Changing an antibody against a DUF3077 domain-containing protein

Target, a DUF3077 domain-containing protein from Comamonas: MNMPSDEIFIQVQELSNKLLQVLGNAETGIALNALMTAYLNAAKQRGCLDQVARACNAMASAADMLQAEIRNQSAQMPEADALPPSYLH

Starting antibody Fv, numbered sequentially along each chain: VH: QVQLQESGPGLVKPSETLSLTCTVSGGSISSVFLAWGWIRQPPGKGLEWIGSINYRGYSFYNPSLKSRVTISVDTSKNQFSLKMNSMTAADTAVYYCARVRVTLKRLVLLDFDAYIDYWGQGTLVTVSS VL: QSALTQPPSVSGAPGQRVAISCTGSSANIGIDLTVHWYQQLPRTAPKLLIYGNNKRPSGVPDRFSGSQSGTSASLVITGLQPEDEADYFCQSTAPGDIGLVFGTGTKVTVL

Structure prediction before any mutation:
Amino acid sequence: MNMPSDEIFIQVQELSNKLLQVLGNAETGIALNALMTAYLNAAKQRGCLDQVARACNAMASAADMLQAEIRNQSAQMPEADALPPSYLH
Amino acid sequence: QVQLQESGPGLVKPSETLSLTCTVSGGSISSVFLAWGWIRQPPGKGLEWIGSINYRGYSFYNPSLKSRVTISVDTSKNQFSLKMNSMTAADTAVYYCARVRVTLKRLVLLDFDAYIDYWGQGTLVTVSS
Amino acid sequence: QSALTQPPSVSGAPGQRVAISCTGSSANIGIDLTVHWYQQLPRTAPKLLIYGNNKRPSGVPDRFSGSQSGTSASLVITGLQPEDEADYFCQSTAPGDIGLVFGTGTKVTVL
Repeated sequence: MNMPSDEIFIQVQELSNKLLQVLGNAETGIALNALMTAYLNAAKQRGCLDQVARACNAMASAADMLQAEIRNQSAQMPEADALPPSYLH
Repeated sequence: QVQLQESGPGLVKPSETLSLTCTVSGGSISSVFLAWGWIRQPPGKGLEWIGSINYRGYSFYNPSLKSRVTISVDTSKNQFSLKMNSMTAADTAVYYCARVRVTLKRLVLLDFDAYIDYWGQGTLVTVSS
Repeated sequence: QSALTQPPSVSGAPGQRVAISCTGSSANIGIDLTVHWYQQLPRTAPKLLIYGNNKRPSGVPDRFSGSQSGTSASLVITGLQPEDEADYFCQSTAPGDIGLVFGTGTKVTVL
């Protein structure tokens, strides 16, 4: 796989934003499961199922790193002012 | 201070399976920001990443070796291991275990950065009849 | 399969400056290239020399410096010393995961 350029990053971010607009105010469980279902269906249709395990494990690591950063920031804040819940969706 | 030590046989017959273990001392093997890697270097040649195992126990492999490599971790012994099937003379190399530090640079494309902050001493594995 | 390209060797006299380039393929080079460097003294394991393009771990002399510009990275050794005679490898991360990609290696000879 070639290293991404800024143009590829921009295209991915723009498409991601459009997908988020489609989800709108859907209930969180529905929205996240819809995205996971679409991901797996797209991978199947495009012949990429053999890459799914690696990609999902990379995503899990990313999520754990983000969660660790959130906990570190909260542990350093004054007791009364934790990060707003809306920031964590 | 963290130290890594490879152990295993130095001589392997062709077609046999290489089995190496890396023992980690001076630090825990479990951390979301760390992975544990195997790298090899044929005599007089460059470095080749074989694979790494993350804190969840998932292994990432060099695509050119993936079909014959398995990396595993034993957290109770603070060890991780390499198995490589179907060894040939071309696999003769010094094998290093390594601590890999991992960060996420940005969410888009899961843009990780990874580098080795501690290397083992290396162990020569010769494949010969 | 997509090794980073380095010159096979560079040389300099004691006290001089040498530079080692590290380049990915044109399709693999982006603005976000992050490169790390390792020094391998004869018959020893490699050792982290520079990380994050330009950061020195504790104990690495400031005569070693790294930089990145556009599609390439560079390691510079100033005030070259006999003990700097070693192999030097750059390394980046494969796109989209934590896979390590090493450069082809550069032998530094001190004349």

Nothing here was measured: all structures and effects on binding are a model's predictions.

Problem 1. Light-chain Ile29 has no lasting target contact. What does leucine in its place do?

Solution. The change is predicted to be neutral and is not kept. Leucine only grazes target Met3 and Pro4, probably too lightly to matter.

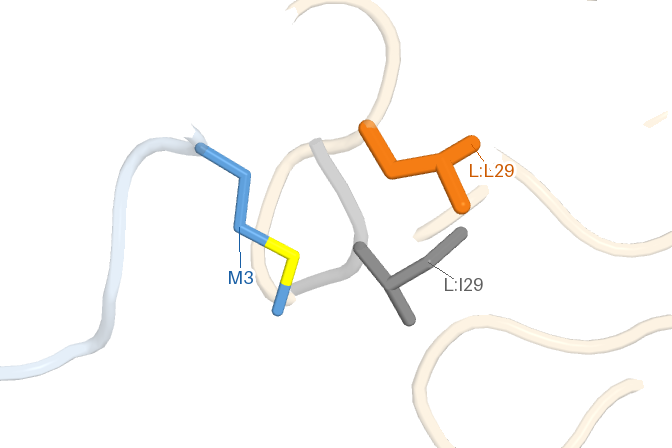
Leucine in place of light-chain Ile29 near target Met3, with old side chains gray, new ones orange and target residues blue. In every panel, a dashed line is a polar contact in that particular model; some don't hold up in repeat predictions, and the text doesn't count them.

Problem 2. The heavy chain takes tyrosine in place of Asn54, threonine in place of Val102 and isoleucine in place of Leu104. Asn54 hydrogen-bonds to target Ser61, Val102 touches Met65, and Leu104 touches Ala62 and Leu66. What follows?

Solution. Predicted affinity is about level, so the starting design stays. In a shifted pose, tyrosine and isoleucine both reach target Met65 while threonine loosens from it. Gains and losses may cancel.

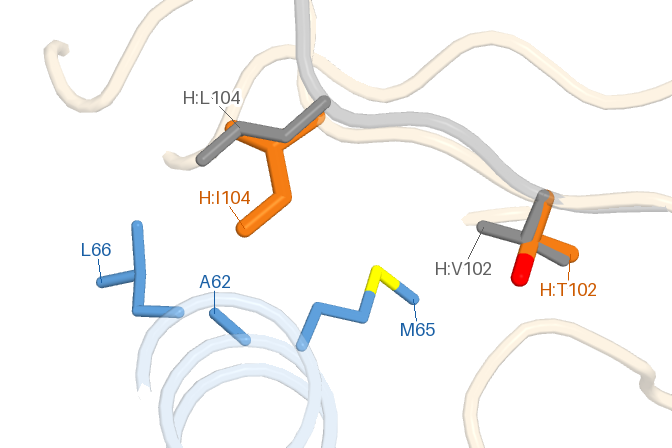
Heavy-chain Ile104 and Thr102 with target Ala62, Met65 and Leu66.

Problem 3. Heavy-chain Phe33 touches target Met65 and Ala68, heavy-chain Phe112 covers Ala58, Ala62 and Met65, and light-chain Pro95 makes no stable contact. What if asparagine, leucine and isoleucine take their respective places?

Solution. The set is predicted to be deleterious and is dropped. No reliable pose emerges, though removing two rings from a nonpolar patch is a plausible cause.

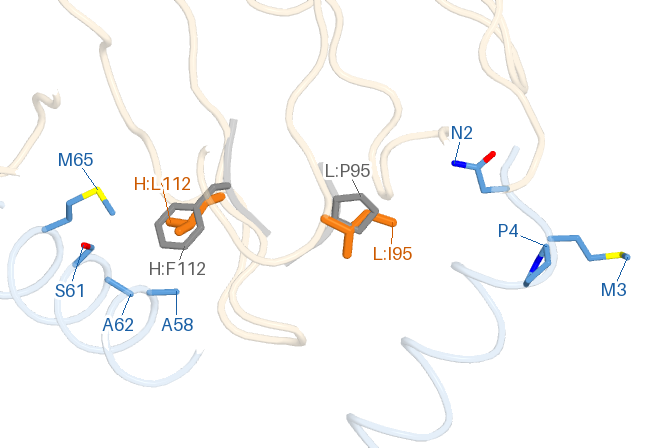
Heavy-chain Leu112 and light-chain Ile95, with target residues including Met3, Ala58, Ala62 and Met65.

Problem 4. Heavy-chain Val32 rests against target Asp64 and Met65. How does alanine fare in its place?

Solution. Predicted affinity is higher, and this becomes the current lead. Alanine keeps both contacts while the neighboring heavy-chain loop rearranges: Tyr55 loses packing, Arg56 settles against target Asp64, and the Ser59 backbone hydrogen-bonds to target Asn57. The smaller side chain probably allows a better fit against the helix.

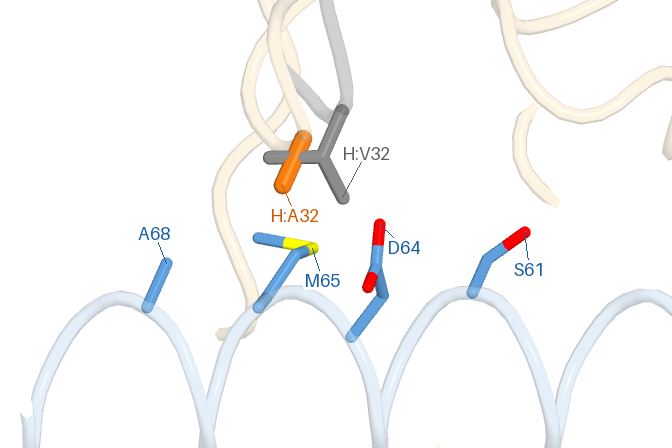
Alanine in place of heavy-chain Val32, beside target Asp64 and Met65.

Problem 5. The heavy chain takes tyrosine in place of Phe33, leucine in place of Tyr58 and glutamine in place of Val102. Phe33 touches target Met65, Ala68 and Glu69, Tyr58 touches Asn57 and Ala60, and Val102 touches Met65. What happens?

Solution. A predicted loss leaves the current lead standing. Tyr33 hydrogen-bonds to target Asn72 but leaves Met65, leucine gives up Asn57, and glutamine stays on Met65. Poorer nonpolar cover of that methionine may contribute.

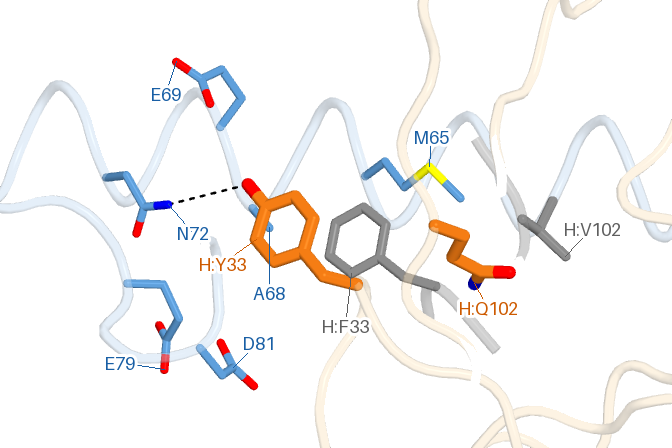
Heavy-chain Tyr33 and Gln102 with target Met65, Ala68 and Asn72.

Problem 6. The light chain takes glutamine in place of Ala94, tyrosine in place of Asp97 and alanine in place of Leu100. Only Asp97 holds a contact, a salt bridge to target Arg54. What is the effect?

Solution. The set is predicted to be beneficial, and all three changes enter the current lead. Tyr97 and heavy-chain Phe60 now lie against target Arg54, while the other two positions stay off the target. Aromatic rings suit arginine's flat, charged end and may outweigh an exposed salt bridge, although no change is isolated.

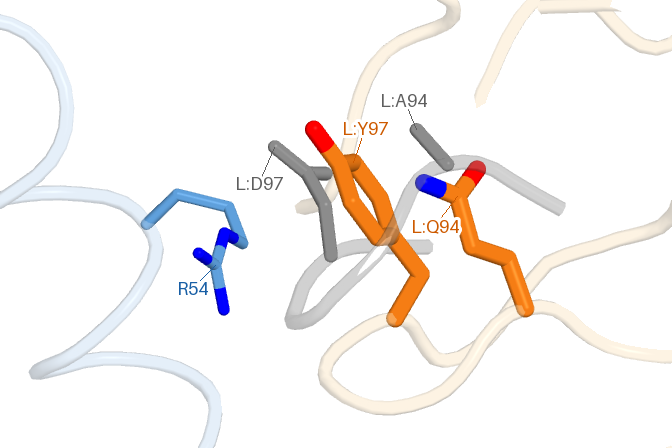
Light-chain Tyr97 and Gln94 with target Arg54.

Problem 7. Heavy-chain Ala32 touches target Asp64 and Met65. What does valine in its place do in this background?

Solution. Predicted affinity is lower, so alanine stays. Valine keeps both contacts, but the pose moves and heavy-chain Ser59 loses its bond to target Asn57, suggesting that the extra bulk disturbs the neighboring loop.

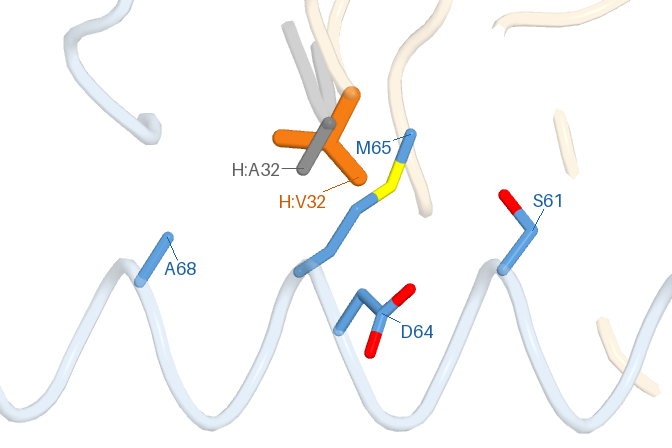
Valine in place of heavy-chain Ala32, beside target Asp64 and Met65.

Problem 8. This trial puts isoleucine in place of heavy-chain Arg99, tyrosine in place of heavy-chain Val108 and tryptophan in place of light-chain Ser58. Arg99 has no lasting contact, Val108 touches target Phe9, Val12 and Gln13, and Ser58 grazes Tyr87 and Leu88. What results?

Solution. The predicted loss is large, and the set is discarded. Tyrosine hydrogen-bonds to target Gln13 but leaves Phe9, and the pose shifts. The ring may be too bulky, though the other two, which hold no target contact, could disturb the antibody itself.

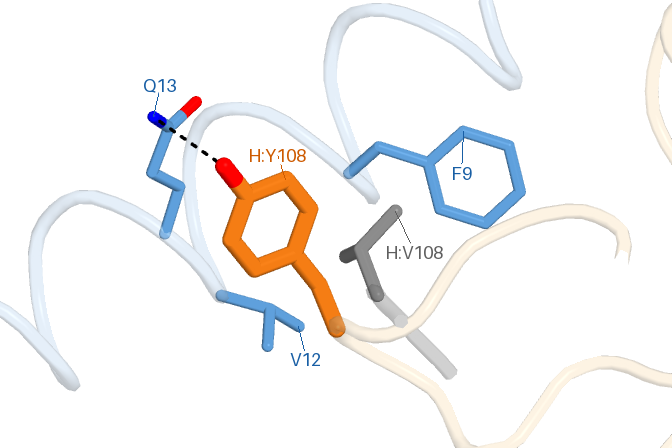
Tyrosine in place of heavy-chain Val108, with target Phe9, Val12 and Gln13.

Problem 9. Heavy-chain Tyr58 touches target Asn57 and Ala60, while heavy-chain Tyr115 and light-chain Ser58 brush the target's tail. What if glutamate, aspartate and glycine take their respective places?

Solution. Predicted affinity is far lower, and nothing is kept. Glutamate forms a salt bridge with target Arg54 and a hydrogen bond with Asn57, but the tail contacts fade and heavy-chain Ala32 leaves Asp64 and Met65. The new polar bonds apparently cannot offset the displaced packing.

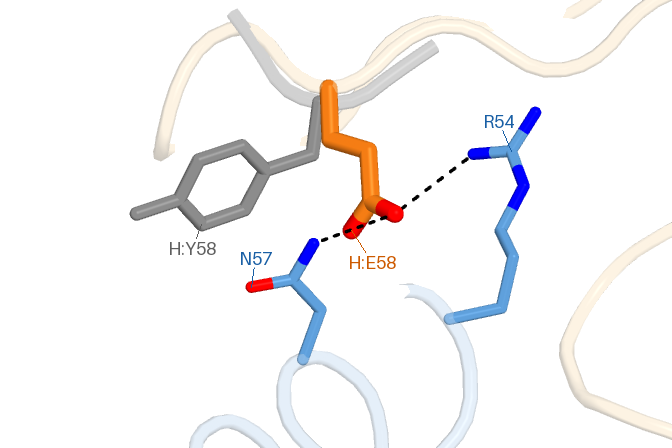
Glutamate in place of heavy-chain Tyr58, with target Arg54 and Asn57.

Problem 10. The heavy chain takes aspartate in place of Asn54, arginine in place of Ser59 and proline in place of Leu104. Asn54 grazes target Ser61, the Ser59 backbone bonds to Asn57, and Leu104 touches Ala62 and Leu66. How does it fare?

Solution. The trio is predicted to be strongly deleterious and is rejected. Without a dependable pose the cause is uncertain, but proline could both remove packing and distort the loop.

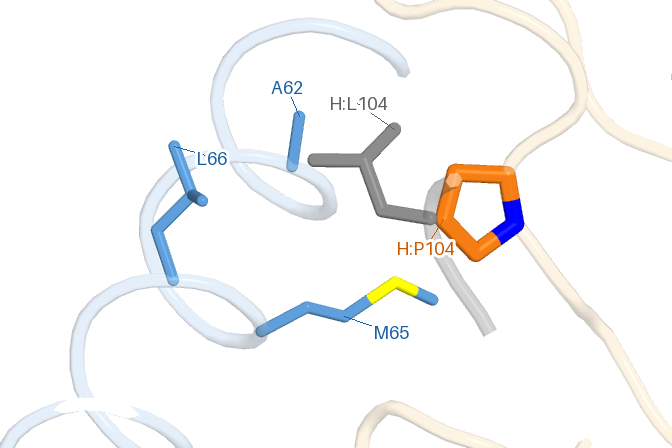
Proline in place of heavy-chain Leu104, with target Ala62, Met65 and Leu66.

Problem 11. The heavy chain takes glutamine in place of Arg101, phenylalanine in place of Leu110 and glycine in place of Phe112. Arg101 brushes target Asp81, Leu110 touches Ala58 and Met59, and Phe112 covers Ala58, Ala62 and Met65. What follows?

Solution. A large predicted loss rules these out. The pose shifts, and although Phe110 additionally reaches target Ala62, glutamine and glycine hold no contact. A ring at 110 seemingly cannot replace the one at 112.

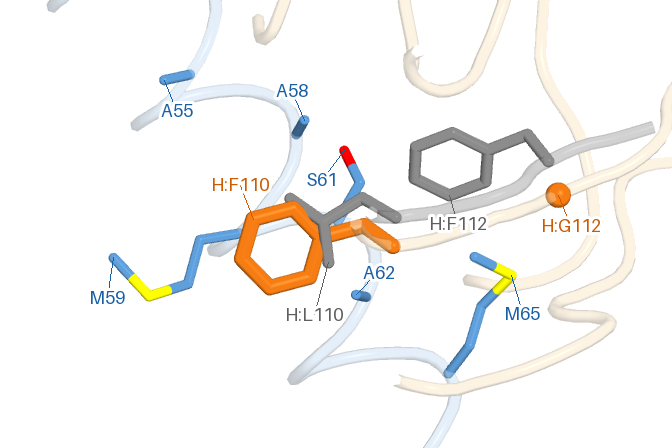
Heavy-chain Phe110 and Gly112 with target Ala58, Met59, Ala62 and Met65.

Problem 12. Heavy-chain Val102 touches target Met65, heavy-chain Thr103 grazes it, and light-chain Tyr97 lies on target Arg54. What if phenylalanine, isoleucine and valine take their respective places?

Solution. Predicted affinity falls sharply, so the current lead stands. Each position keeps its partner, leaving the drop poorly explained. Heavy-chain Phe60 does leave target Arg54, so lost aromatic cover may contribute.

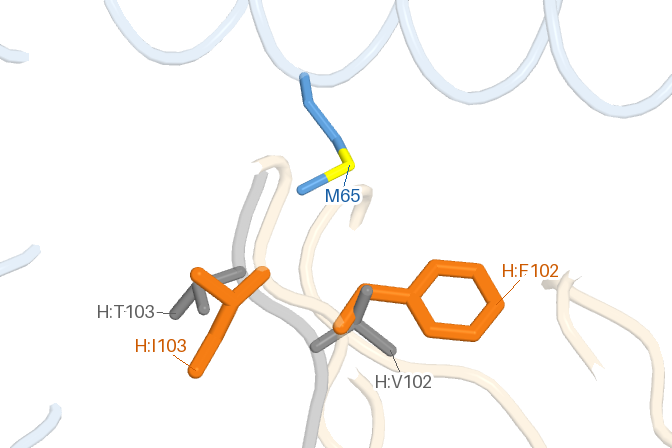
Heavy-chain Phe102 and Ile103 with target Met65.

Problem 13. Heavy-chain Phe60 touches target Arg54, Asn57 and Ala58. What does glutamine in its place do?

Solution. The predicted effect is neutral, and phenylalanine stays. Glutamine retains only target Ala58, while the light chain gains contacts with target Pro85 and Ser86. Either these compensate or the ring contributes little.

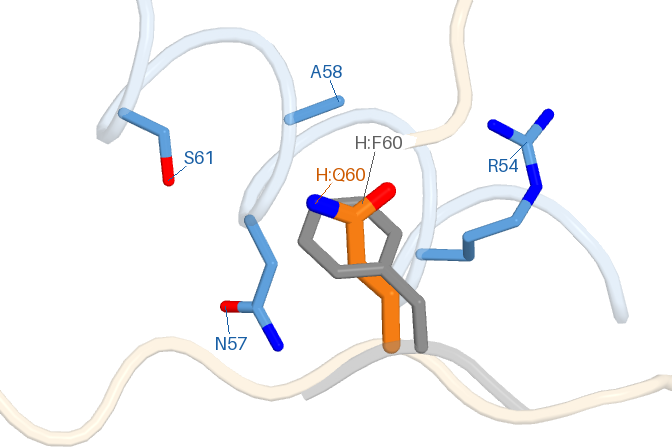
Glutamine in place of heavy-chain Phe60, with target Arg54, Asn57 and Ala58.

Problem 14. The heavy chain takes valine in place of Thr103, glycine in place of Leu104 and alanine in place of Tyr115. Leu104 sits on target Ala62 and Leu66, while Thr103 brushes Met65 and Tyr115 brushes Pro85. What happens?

Solution. Predicted affinity is much lower, and the changes are dropped. No trustworthy pose is found. As in trial 10, losing the leucine is a suspect, but it is not isolated.

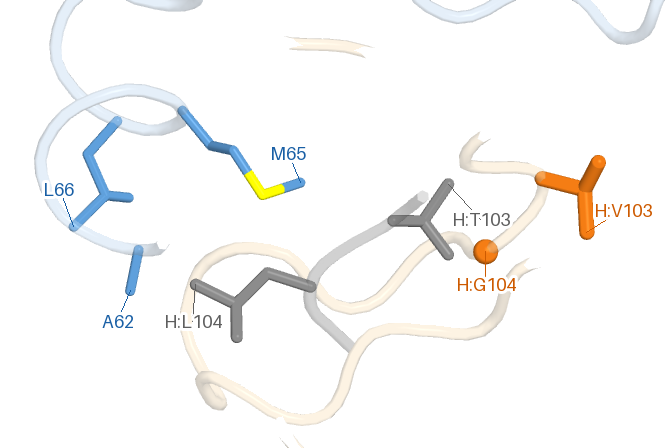
Heavy-chain Gly104 and Val103 overlaid on the earlier pose, with target Ala62, Met65 and Leu66.

Problem 15. Heavy-chain Phe112 covers target Ala58, Ala62 and Met65. How does methionine fare in its place?

Solution. This single change is predicted to be strongly deleterious and is not kept. Methionine holds only target Ala62, the pose shifts, and contacts with target Arg54 are lost. The small alanines probably leave a shallow surface that a broad ring fills better than a flexible chain, which also fits trials 3 and 11.

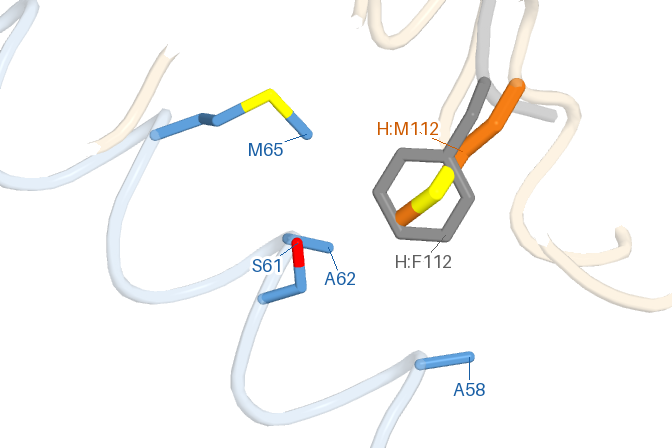
Methionine in place of heavy-chain Phe112, with target Ala58, Ala62 and Met65.

Problem 16. This trial puts phenylalanine in place of heavy-chain Asp111, arginine in place of light-chain Gly30 and serine in place of light-chain Asp32. Asp111 touches target Phe9, Gly30 grazes Ser5, and Asp32 has no stable contact. What results?

Solution. A predicted gain brings all three into the current lead. Phe111 lies against target Phe9, arginine brushes Ser5, and serine brushes Asp6. Pairing two rings and shedding negative charge near target Asp6 could both help, but their shares are unknown.

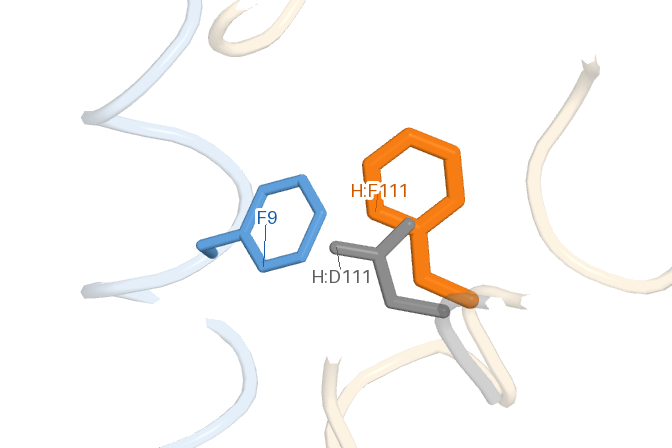
Phenylalanine in place of heavy-chain Asp111, with target Phe9.

Problem 17. Heavy-chain Ala32 still touches target Asp64 and Met65. What does valine in its place do now?

Solution. Predicted affinity is far lower, and alanine remains. Valine keeps those contacts, but heavy-chain Arg56 loses its packing on target Asp64 and heavy-chain Ser59 its bond to Asn57. Crowding is again the likely reason.

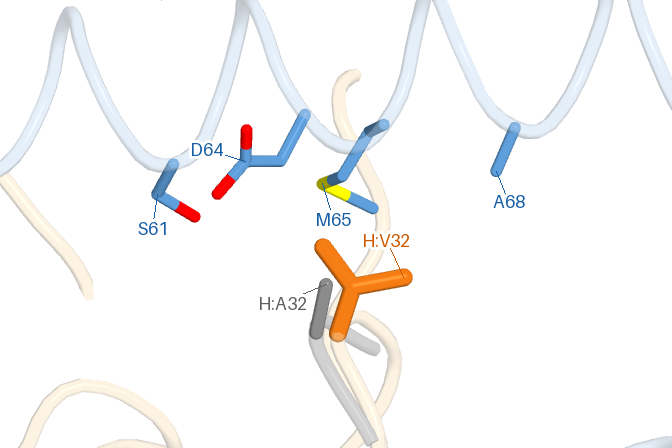
Valine in place of heavy-chain Ala32, overlaid beside target Asp64 and Met65.

Problem 18. Valine in place of heavy-chain Ala32, which touches target Asp64 and Met65, comes with proline in place of light-chain Ile29 and glycine in place of light-chain Arg30, both grazing target Ser5. What follows?

Solution. The combination gives a large predicted loss and is discarded. Valine keeps its contacts, proline brushes target Asp6 and the glycine backbone bonds to it, while heavy-chain Val108 leaves target Gln13. Given trial 17, valine alone could explain the result.

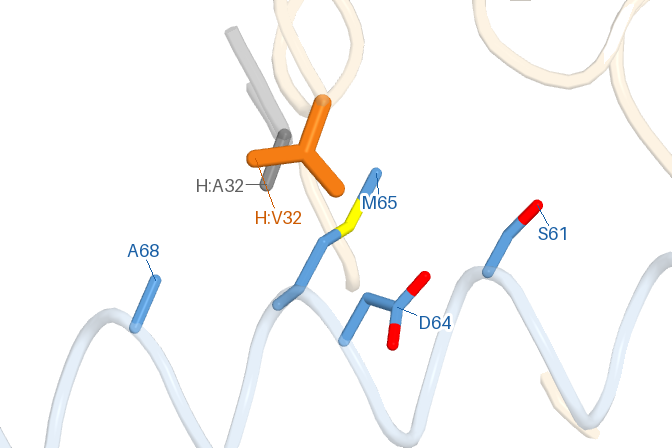
Valine in place of heavy-chain Ala32, with target Ser61, Asp64, Met65 and Ala68.

The best design comes from trial 16 and also carries the changes from trials 4 and 6. Its predicted affinity is far higher than the starting design's, with moderate confidence in the modelled interface.

Final sequence: VH: QVQLQESGPGLVKPSETLSLTCTVSGGSISSAFLAWGWIRQPPGKGLEWIGSINYRGYSFYNPSLKSRVTISVDTSKNQFSLKMNSMTAADTAVYYCARVRVTLKRLVLLFFDAYIDYWGQGTLVTVSS VL: QSALTQPPSVSGAPGQRVAISCTGSSANIRISLTVHWYQQLPRTAPKLLIYGNNKRPSGVPDRFSGSQSGTSASLVITGLQPEDEADYFCQSTQPGYIGAVFGTGTKVTVL

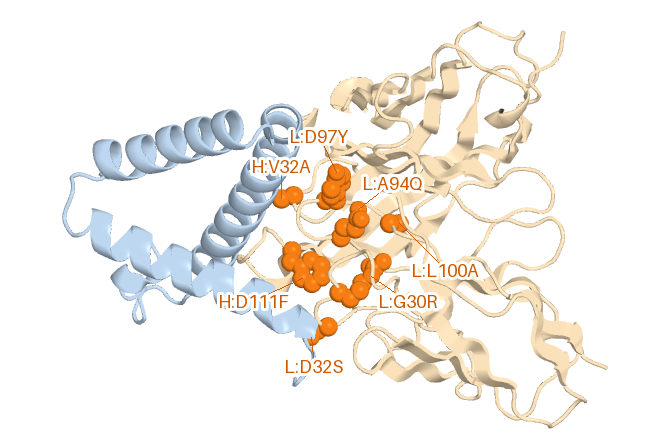
The final complex, with the target pale blue, the antibody pale orange and side chains that differ from the start as orange spheres.

The predictions favor nonpolar cover of the target's helical face from Ala58 to Leu66. Single changes support two choices most clearly: phenylalanine at heavy-chain 112, over target Ala58, Ala62 and Met65, and small alanine at heavy-chain 32, beside target Asp64 and Met65. Heavy-chain Phe33, Val102, Leu104 and Leu110 complete that cover, while heavy-chain Arg56 forms a salt bridge with target Asp64.

Grouped changes more tentatively favor tyrosine at light-chain 97 against target Arg54, phenylalanine at heavy-chain 111 and compact valine at heavy-chain 108 against target Phe9, and less negative charge near target Asp6. Light-chain 29 and heavy-chain 60 each tolerate the one replacement tried alone. The predictions argue against extra bulk at heavy-chain 32, removing the ring at 112 and, less certainly, glycine or proline at 104 or trading nonpolar packing for new polar bonds.